The target is 5-keto-4-deoxy-D-glucarate aldolase from Achromobacter.

Target sequence: MTTSRGGDGQSSVEVGTFIKTPSAHIVEILAVAGLDFAVLDAEHAPFDFGTLDAMLIAGKAAGLPLFVRVPDFQPSTLLRSLDLGAAGVLVPHVDTPEDARNVVARCRYKAGVRGYSGGSRSSGYGEKGMLAAVADAESVQIMCQIESIEAVDNTRAIAATQGVDGIFVGRADLALSMGLADSQHPDVLKATERAIAAGVSQGKRIGVVASSLEERKRYSDLGATWFLHGSDQSLLKQAARALVRA

Starting minibinder sequence: SEEGKKEIEDEVISNMQARAYEYYMKALKEGNTEEAEMFFRVMKEIAQIAKKRGLLLPNQDEILNS

Predicted starting complex, target first:
Amino acid sequence: MTTSRGGDGQSSVEVGTFIKTPSAHIVEILAVAGLDFAVLDAEHAPFDFGTLDAMLIAGKAAGLPLFVRVPDFQPSTLLRSLDLGAAGVLVPHVDTPEDARNVVARCRYKAGVRGYSGGSRSSGYGEKGMLAAVADAESVQIMCQIESIEAVDNTRAIAATQGVDGIFVGRADLALSMGLADSQHPDVLKATERAIAAGVSQGKRIGVVASSLEERKRYSDLGATWFLHGSDQSLLKQAARALVRA
Amino acid sequence: SEEGKKEIEDEVISNMQARAYEYYMKALKEGNTEEAEMFFRVMKEIAQIAKKRGLLLPNQDEILNS
């Protein structure tokens, strides 16, 4: 059964959250709750690879697409996340189209530099075969974070980069790069809208954070379709505090 | 709801405190004096915002008093 959210019924938005608690059960719970995806935040959360592995297994079993927000885009960082079977990556600090090309190359075997291993989950533990694994790598989703003014100015070129599936505007880090303490500062919001417009112009998936349904609607009207509402931790805390105040 | 919005916004403020500190320390390590001064100012401003919301991270008191 397919339902539309945040739109008028012609398009659908994807609703997800960050996961910061190192637990496979959180992944299963969020899948039951009906999220369209989730992002394992390996940039800011205390995940070792064993924990990340277990969470990715849970996502596959529950049918919840899991992206990994990687801490950097070094070849080994991207390779390890993808070999564990992530549906995609959310890549921080992509400032230039050259950065975007490097990210794509590091995520691909064909016309890329990703090292092949037949023994990983992404290769079916030796049963998928090299040609199928190479083909499947082409479907891994690559989301580039836009979180500096340089990146905002380059968003059209980043989004146009072959192999980039979308952009994600990281307003908090964008504010910091602009010397601003508030991610809701008018200049940050204007820069965000510039980046969104540039990504829309290239027909790419546009991701943003949203703190409310009202904010989600506002950005949906501008063309965003991929929304992160808080994290498992903030959502849980919100629900628990509602019980205390009842 | 307003409660849910607050929890998400507070999470953002807490994350920005930690990131501003990281950027400040990186700028210092790289000898980038102009960036270090900028991030120190931003870090102090975020700490003031965080203190008003009860979100001040450990060791940020020193920033407010400098």

All structures and effects on binding described here are computed predictions, not measurements.

The first mutant carries Val12Glu in helix 1 of the binder, where the valine only grazes target Ala172 and Ser183. The result is a predicted gain, and this mutant becomes the current lead. Glu12 rests against Ala172 and hydrogen-bonds to Ser183, suggesting that the longer, polar side chain makes use of a partner that valine cannot bond with.

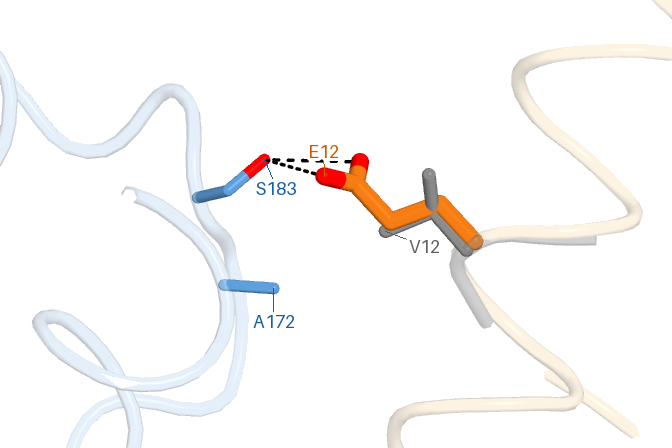
Val12Glu beside target Ala172 and Ser183, with the old side chain in gray, the new one in orange and target residues in blue. The close-ups each come from a single predicted structure, whose polar contacts are dashed; a bond that most other predictions lack is treated as absent in the text.

Asn15Glu replaces a helix 1 asparagine that hydrogen-bonds to target Lys20. It produces a large predicted loss against the current lead. Glu15 forms a salt bridge with Lys20, but binder Lys5 loses its contact with target Ser211, and binder Glu7 loses both its packing and its salt bridge with target Lys237. In this background, the losses further along the helix may outweigh the new charge pair.

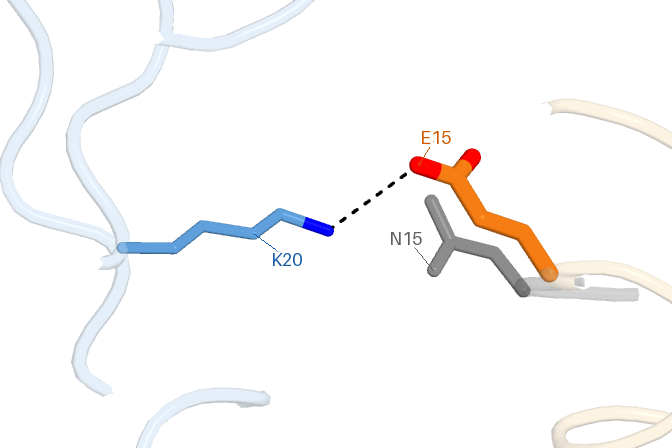
Asn15Glu beside target Lys20.

Met16Ala shortens a helix 1 side chain that lies against target Ala172 and Leu176. The mutant is a much poorer predicted binder. It cannot be placed reliably on the target, so its contacts are unknown. Alanine is probably too small to cover the nonpolar patch that methionine reaches.

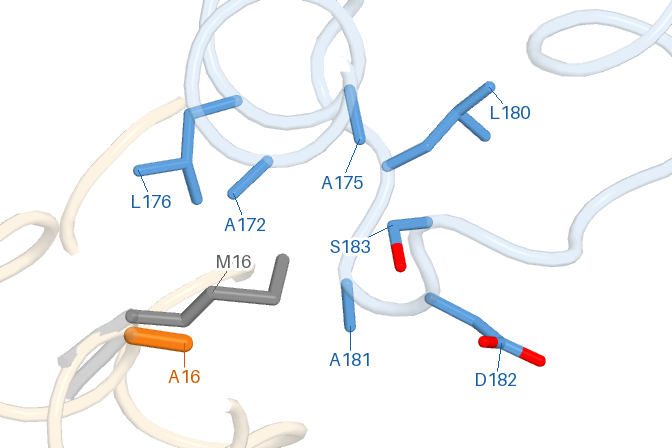
Met16Ala with nearby target residues, including Ala172, Leu176 and Ala181.

The next mutant combines Glu12Val, Met16Glu and Met38Arg. In the current lead, Glu12 contacts target Ala172 and Ser183, Met16 contacts target Ala172 and Leu176, and Met38 in helix 2 lies against target Gly179. A large predicted loss follows, with no dependable binding orientation. Undoing the Ser183 hydrogen bond and placing a charge on a nonpolar patch are both plausible causes, although the individual effects cannot be separated.

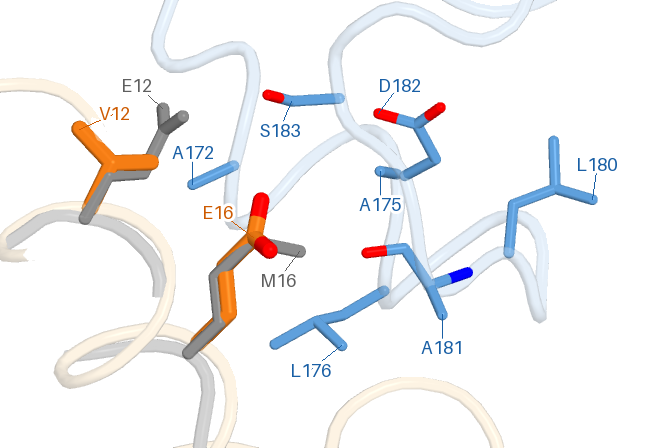
Met16Glu and Glu12Val near target Ala172, Leu176, Ala181 and Ser183.

Glu9Arg, Glu11Arg and Glu22Met together remove three acidic side chains from helix 1. Glu9 and Glu22 only brush target Ser211 and His44, respectively, whereas Glu11 forms a salt bridge with target Lys20 and hydrogen-bonds to target Ser231 and Ser234. Predicted binding falls far below that of the current lead, and the arrangement of the complex is uncertain. Glu11Arg is a reasonable suspect because it removes a hydrogen-bond acceptor and brings positive charge toward Lys20, but it is not tested alone.

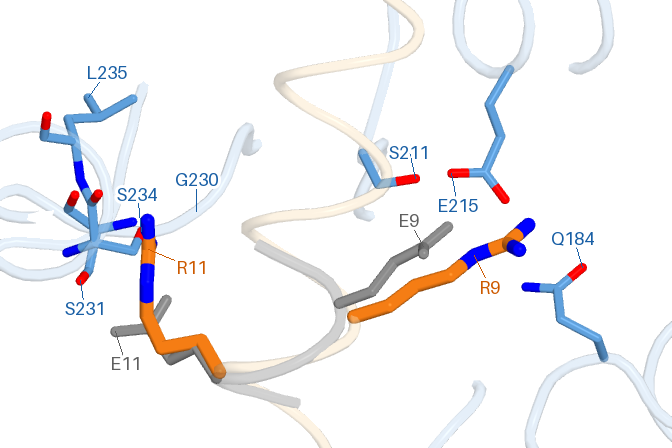
Glu11Arg and Glu9Arg, with the mutant overlaid on the earlier design's pose, near target Ser211, Ser231 and Ser234.

Met16Leu exchanges the binder methionine on target Ala172 and Leu176 for another hydrophobic residue of similar size. This is a large predicted loss. Leu16 touches the same two residues, but the binder shifts. Its Asp10 gains a salt bridge with target Lys237, its Glu11 packs against target Lys20, and its Asn15 hydrogen-bonds to target His44. Meanwhile, binder Lys5 parts from target Ser211 and binder Glu7 from Lys237. Branched leucine may not fit where flexible methionine does without displacing the helix.

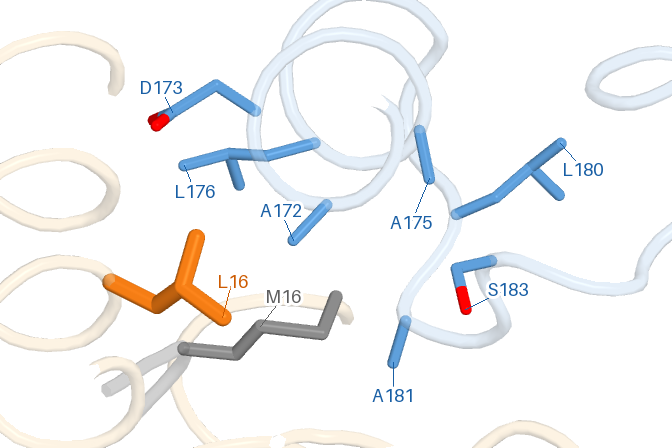
Met16Leu among target residues including Ala172, Asp173, Leu176 and Ala181.

In helix 2, Val42Ala trims a side chain that sits against target Gly179. The mutant is a far poorer predicted binder than the current lead and has no well-defined position on the target. Because glycine has no side chain, the binder probably has to supply the bulk for close packing against this loop, and alanine may offer too little.

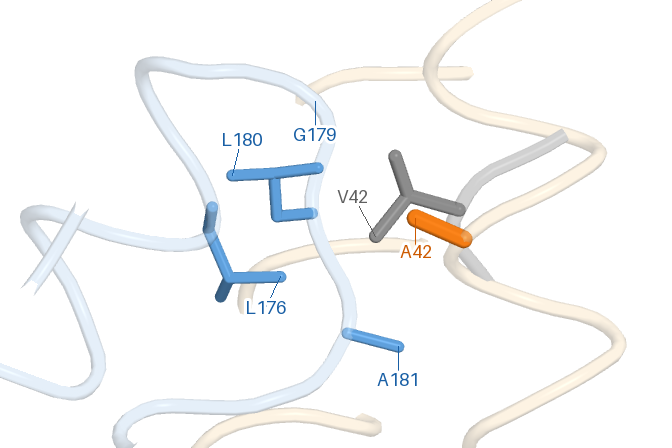
Val42Ala beside target Leu176, Gly179, Leu180 and Ala181.

Val42Met, Ile46Lys and Ile49Val alter the same face of helix 2. Val42 meets target Gly179, Ile46 rests on target Ala181, and Ile49 lightly touches that alanine. The combination gives a large predicted loss, and no trustworthy complex emerges. A longer residue at position 42 and a charge at position 46 could each disturb the close nonpolar fit, but the loss cannot be assigned to one substitution.

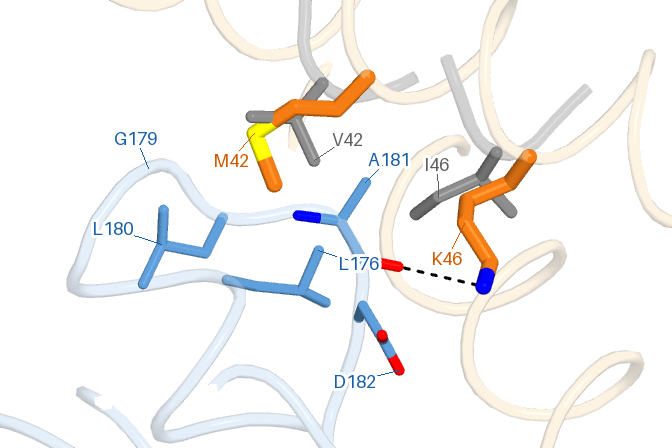
Val42Met and Ile46Lys near target Leu176 and the stretch from Gly179 to Asp182.

Glu7Arg reverses the charge of a helix 1 residue that contacts target Lys237, Gln238 and Arg241, forming salt bridges with the lysine and the arginine. The predicted loss is large. Arg7 still lies against Gln238 and Arg241, but its positive charge is close to target Arg241 and Arg245, and binder Lys5 no longer contacts target Ser211. Exchanging attraction for repulsion along this basic helix is the likely cause.

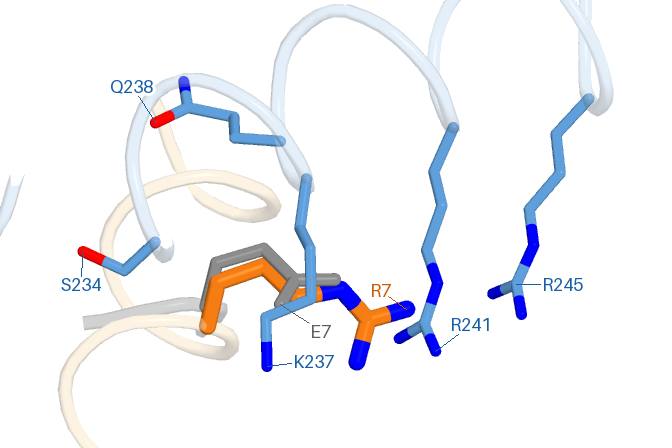
Glu7Arg facing target Ser234, Lys237, Gln238, Arg241 and Arg245.

Another helix 1 mutant carries Lys5Gln, Ile8Leu and Glu9Leu. Lys5 lies against target Ser211 and Ser212, Ile8 against target Ser211 and Gly230, and Glu9 makes only marginal contact with Ser211. It is a poorer predicted binder than the current lead. Leu8 retains the isoleucine's partners, but Gln5 keeps only Ser212 and Leu9 has no persistent contact. Reduced coverage of Ser211 may explain the combined effect.

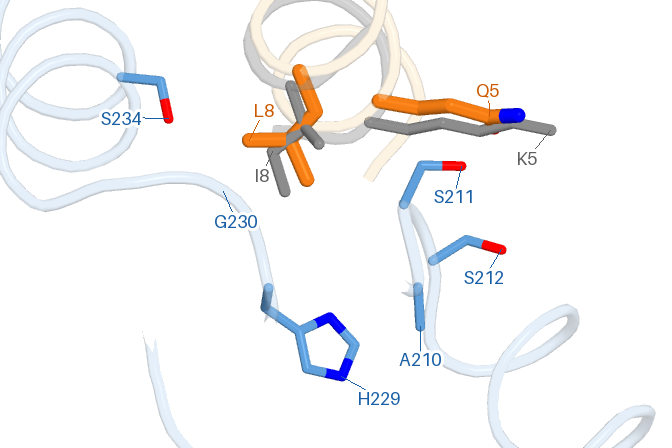
Ile8Leu and Lys5Gln near target Ser211, Ser212, His229 and Gly230.

Glu7Arg is next combined with Asn15Asp and Glu45Asp. The original Glu7 pairs with target Lys237 and Arg241, Asn15 hydrogen-bonds to target Lys20, and Glu45 in helix 2 leans on target Ala181. The outcome is a large predicted loss, with the binder's placement unresolved. The charge reversal at position 7 is very unfavorable alone and could suffice here, so little can be concluded about either aspartate.

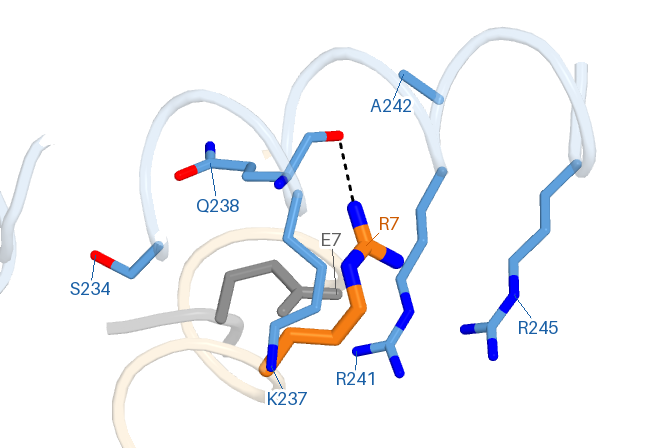
Glu7Arg in the combined mutant, near target Lys237, Gln238, Arg241 and Arg245.

Leu56Lys changes a binder loop residue that has no consistent contact with the target. The mutant is a better predicted binder and becomes the current lead, retaining Val12Glu. Lys56 makes no lasting target contact either. Elsewhere, binder Ile49 settles against target Ala181, while binder Arg19 loses its packing with target His44 and binder Tyr23 loses its hydrogen bond to target Asp173. These indirect changes do not clearly explain the gain.

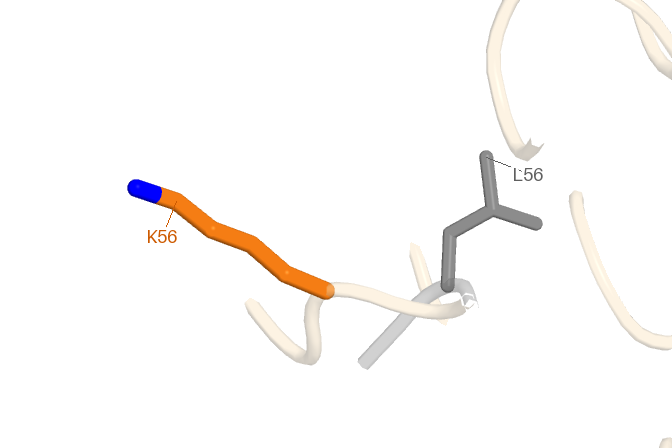
Leu56Lys, with no target residue close enough to be drawn.

Phe39Tyr adds a hydroxyl to a helix 2 ring that rests on target Leu176. Predicted binding is essentially unchanged, and the current lead keeps phenylalanine. Tyr39 only skims target Leu176 and Ser177, and its hydroxyl appears to find no useful partner.

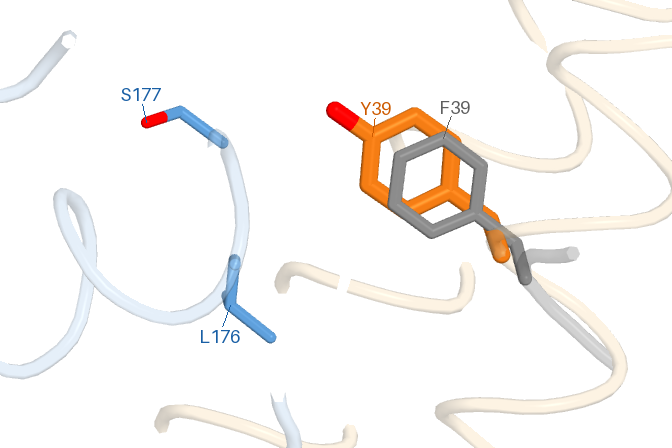
Phe39Tyr beside target Leu176 and Ser177.

Arg19His, Glu45Arg and Ile46Met span helices 1 and 2. In the current lead, Arg19 forms salt bridges with target Glu43 and Asp173, hydrogen-bonds to target His44 and lies against target Leu176. Binder Ile46 sits on target Ala181, which binder Glu45 just reaches. The mutant shows a large predicted loss and cannot be positioned with confidence. Histidine is shorter than arginine and mostly uncharged, so it probably cannot maintain the salt bridges, though the other substitutions may contribute.

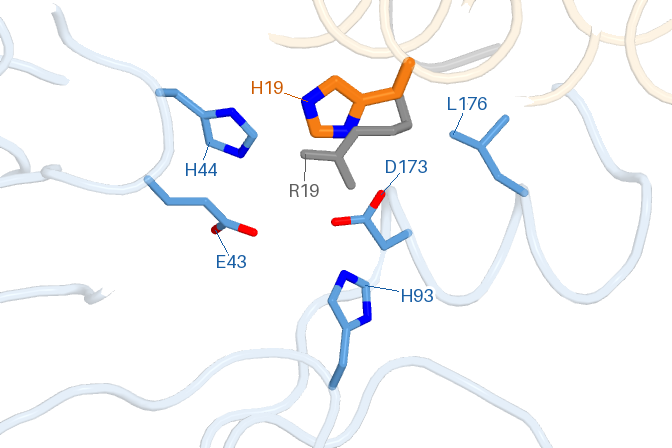
Arg19His, with the mutant overlaid on the earlier design's pose, near target Glu43, His44, His93, Asp173 and Leu176.

Gly4Ala, Asn15Glu and Glu22Gln all fall in helix 1. Gly4 makes slight contact with target Gln238, Asn15 now only grazes target Lys20, and Glu22 has no regular partner on the target. Together they yield a predicted gain, and all three are carried into the current lead. Ala4 packs against Gln238, Glu15 forms a salt bridge with Lys20, and Gln22 remains unengaged. Alanine may also stabilize the helix, while Glu22Gln offsets the added negative charge. Since Asn15Glu alone gives a large predicted loss in an earlier background despite the same salt bridge, its effect may depend on context, and no single substitution can be credited.

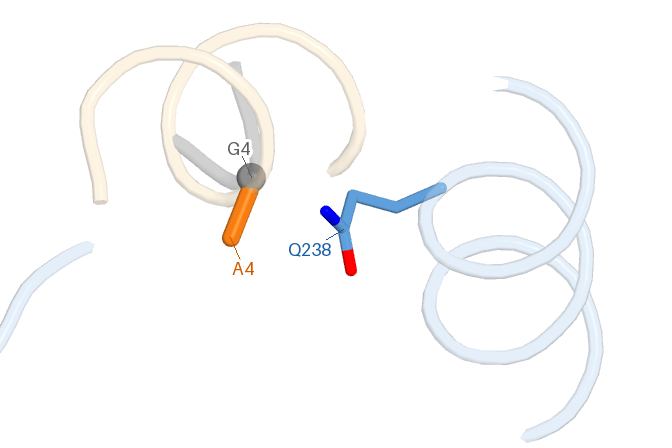
Gly4Ala beside target Gln238.

Glu11Val replaces a helix 1 glutamate that hydrogen-bonds to target Ser231, including its backbone, and both bonds to and lies against target Ser234. The substitution is a predicted loss and is not retained. Val11 makes only glancing contact with target Ser234 and Lys237. The likely reason is that a short, nonpolar side chain cannot accept the hydrogen bonds this site offers.

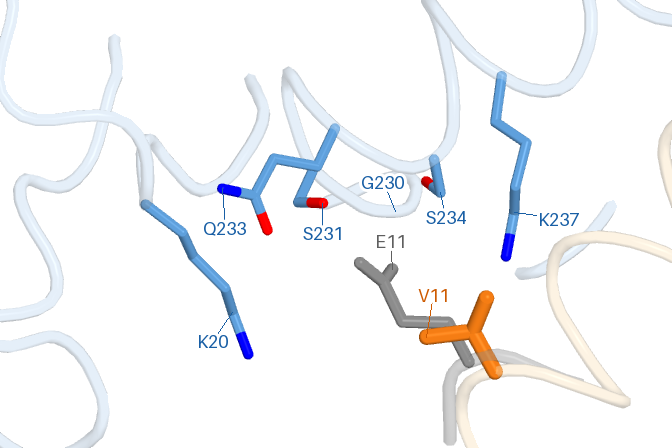
Glu11Val near target Lys20, Ser231, Ser234 and Lys237.

The best design overall carries Gly4Ala, Val12Glu, Asn15Glu, Glu22Gln and Leu56Lys. It is a much better predicted binder than the starting design, and its interface is modelled with confidence.

Final minibinder sequence: SEEAKKEIEDEEISEMQARAYQYYMKALKEGNTEEAEMFFRVMKEIAQIAKKRGLKLPNQDEILNS

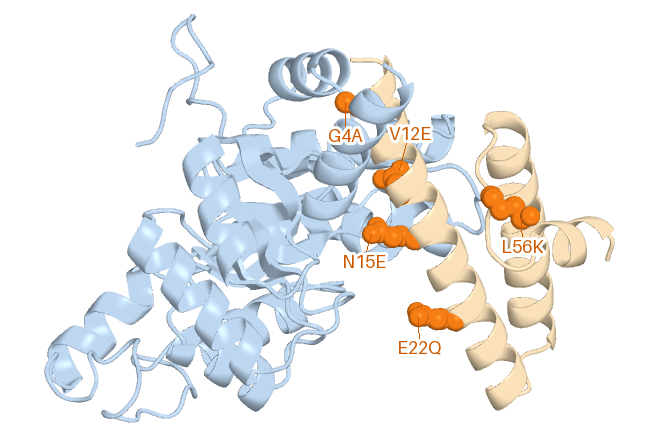
The whole final complex, with the target in pale blue, the binder in pale orange and the side chains that differ from the start as orange spheres.

Against this target, the predictions favor a helix 1 with acidic side chains at specific sites: Glu7 for target Lys237 and Arg241, Glu11 for target Ser231 and Ser234, and Glu12 for target Ser183. They also favor methionine at binder position 16, over target Ala172, Leu176 and Ala181, and valine at position 42, against the target loop at Gly179 and Ala181. Evidence from combined substitutions, which is less direct, supports keeping binder Arg19 near target Asp173 and His44, binder Lys5 and Ile8 near target Ser211, and nonpolar binder Ile46 and Ile49 on target Ala181. Binder Glu15 opposite target Lys20 is favored only alongside Ala4 and Gln22 in the Lys56 background. Lys56 itself helps without a steady contact, and position 39 tolerates phenylalanine or tyrosine.

The predictions argue against positive charge at binder position 7, loss of the hydrogen-bonding carboxylate at 11, a smaller side chain at 42, and even the conservative replacement of Met16 by leucine. They favor adding contacts while the existing fit is preserved, since a new salt bridge can accompany a large predicted loss when other contacts give way.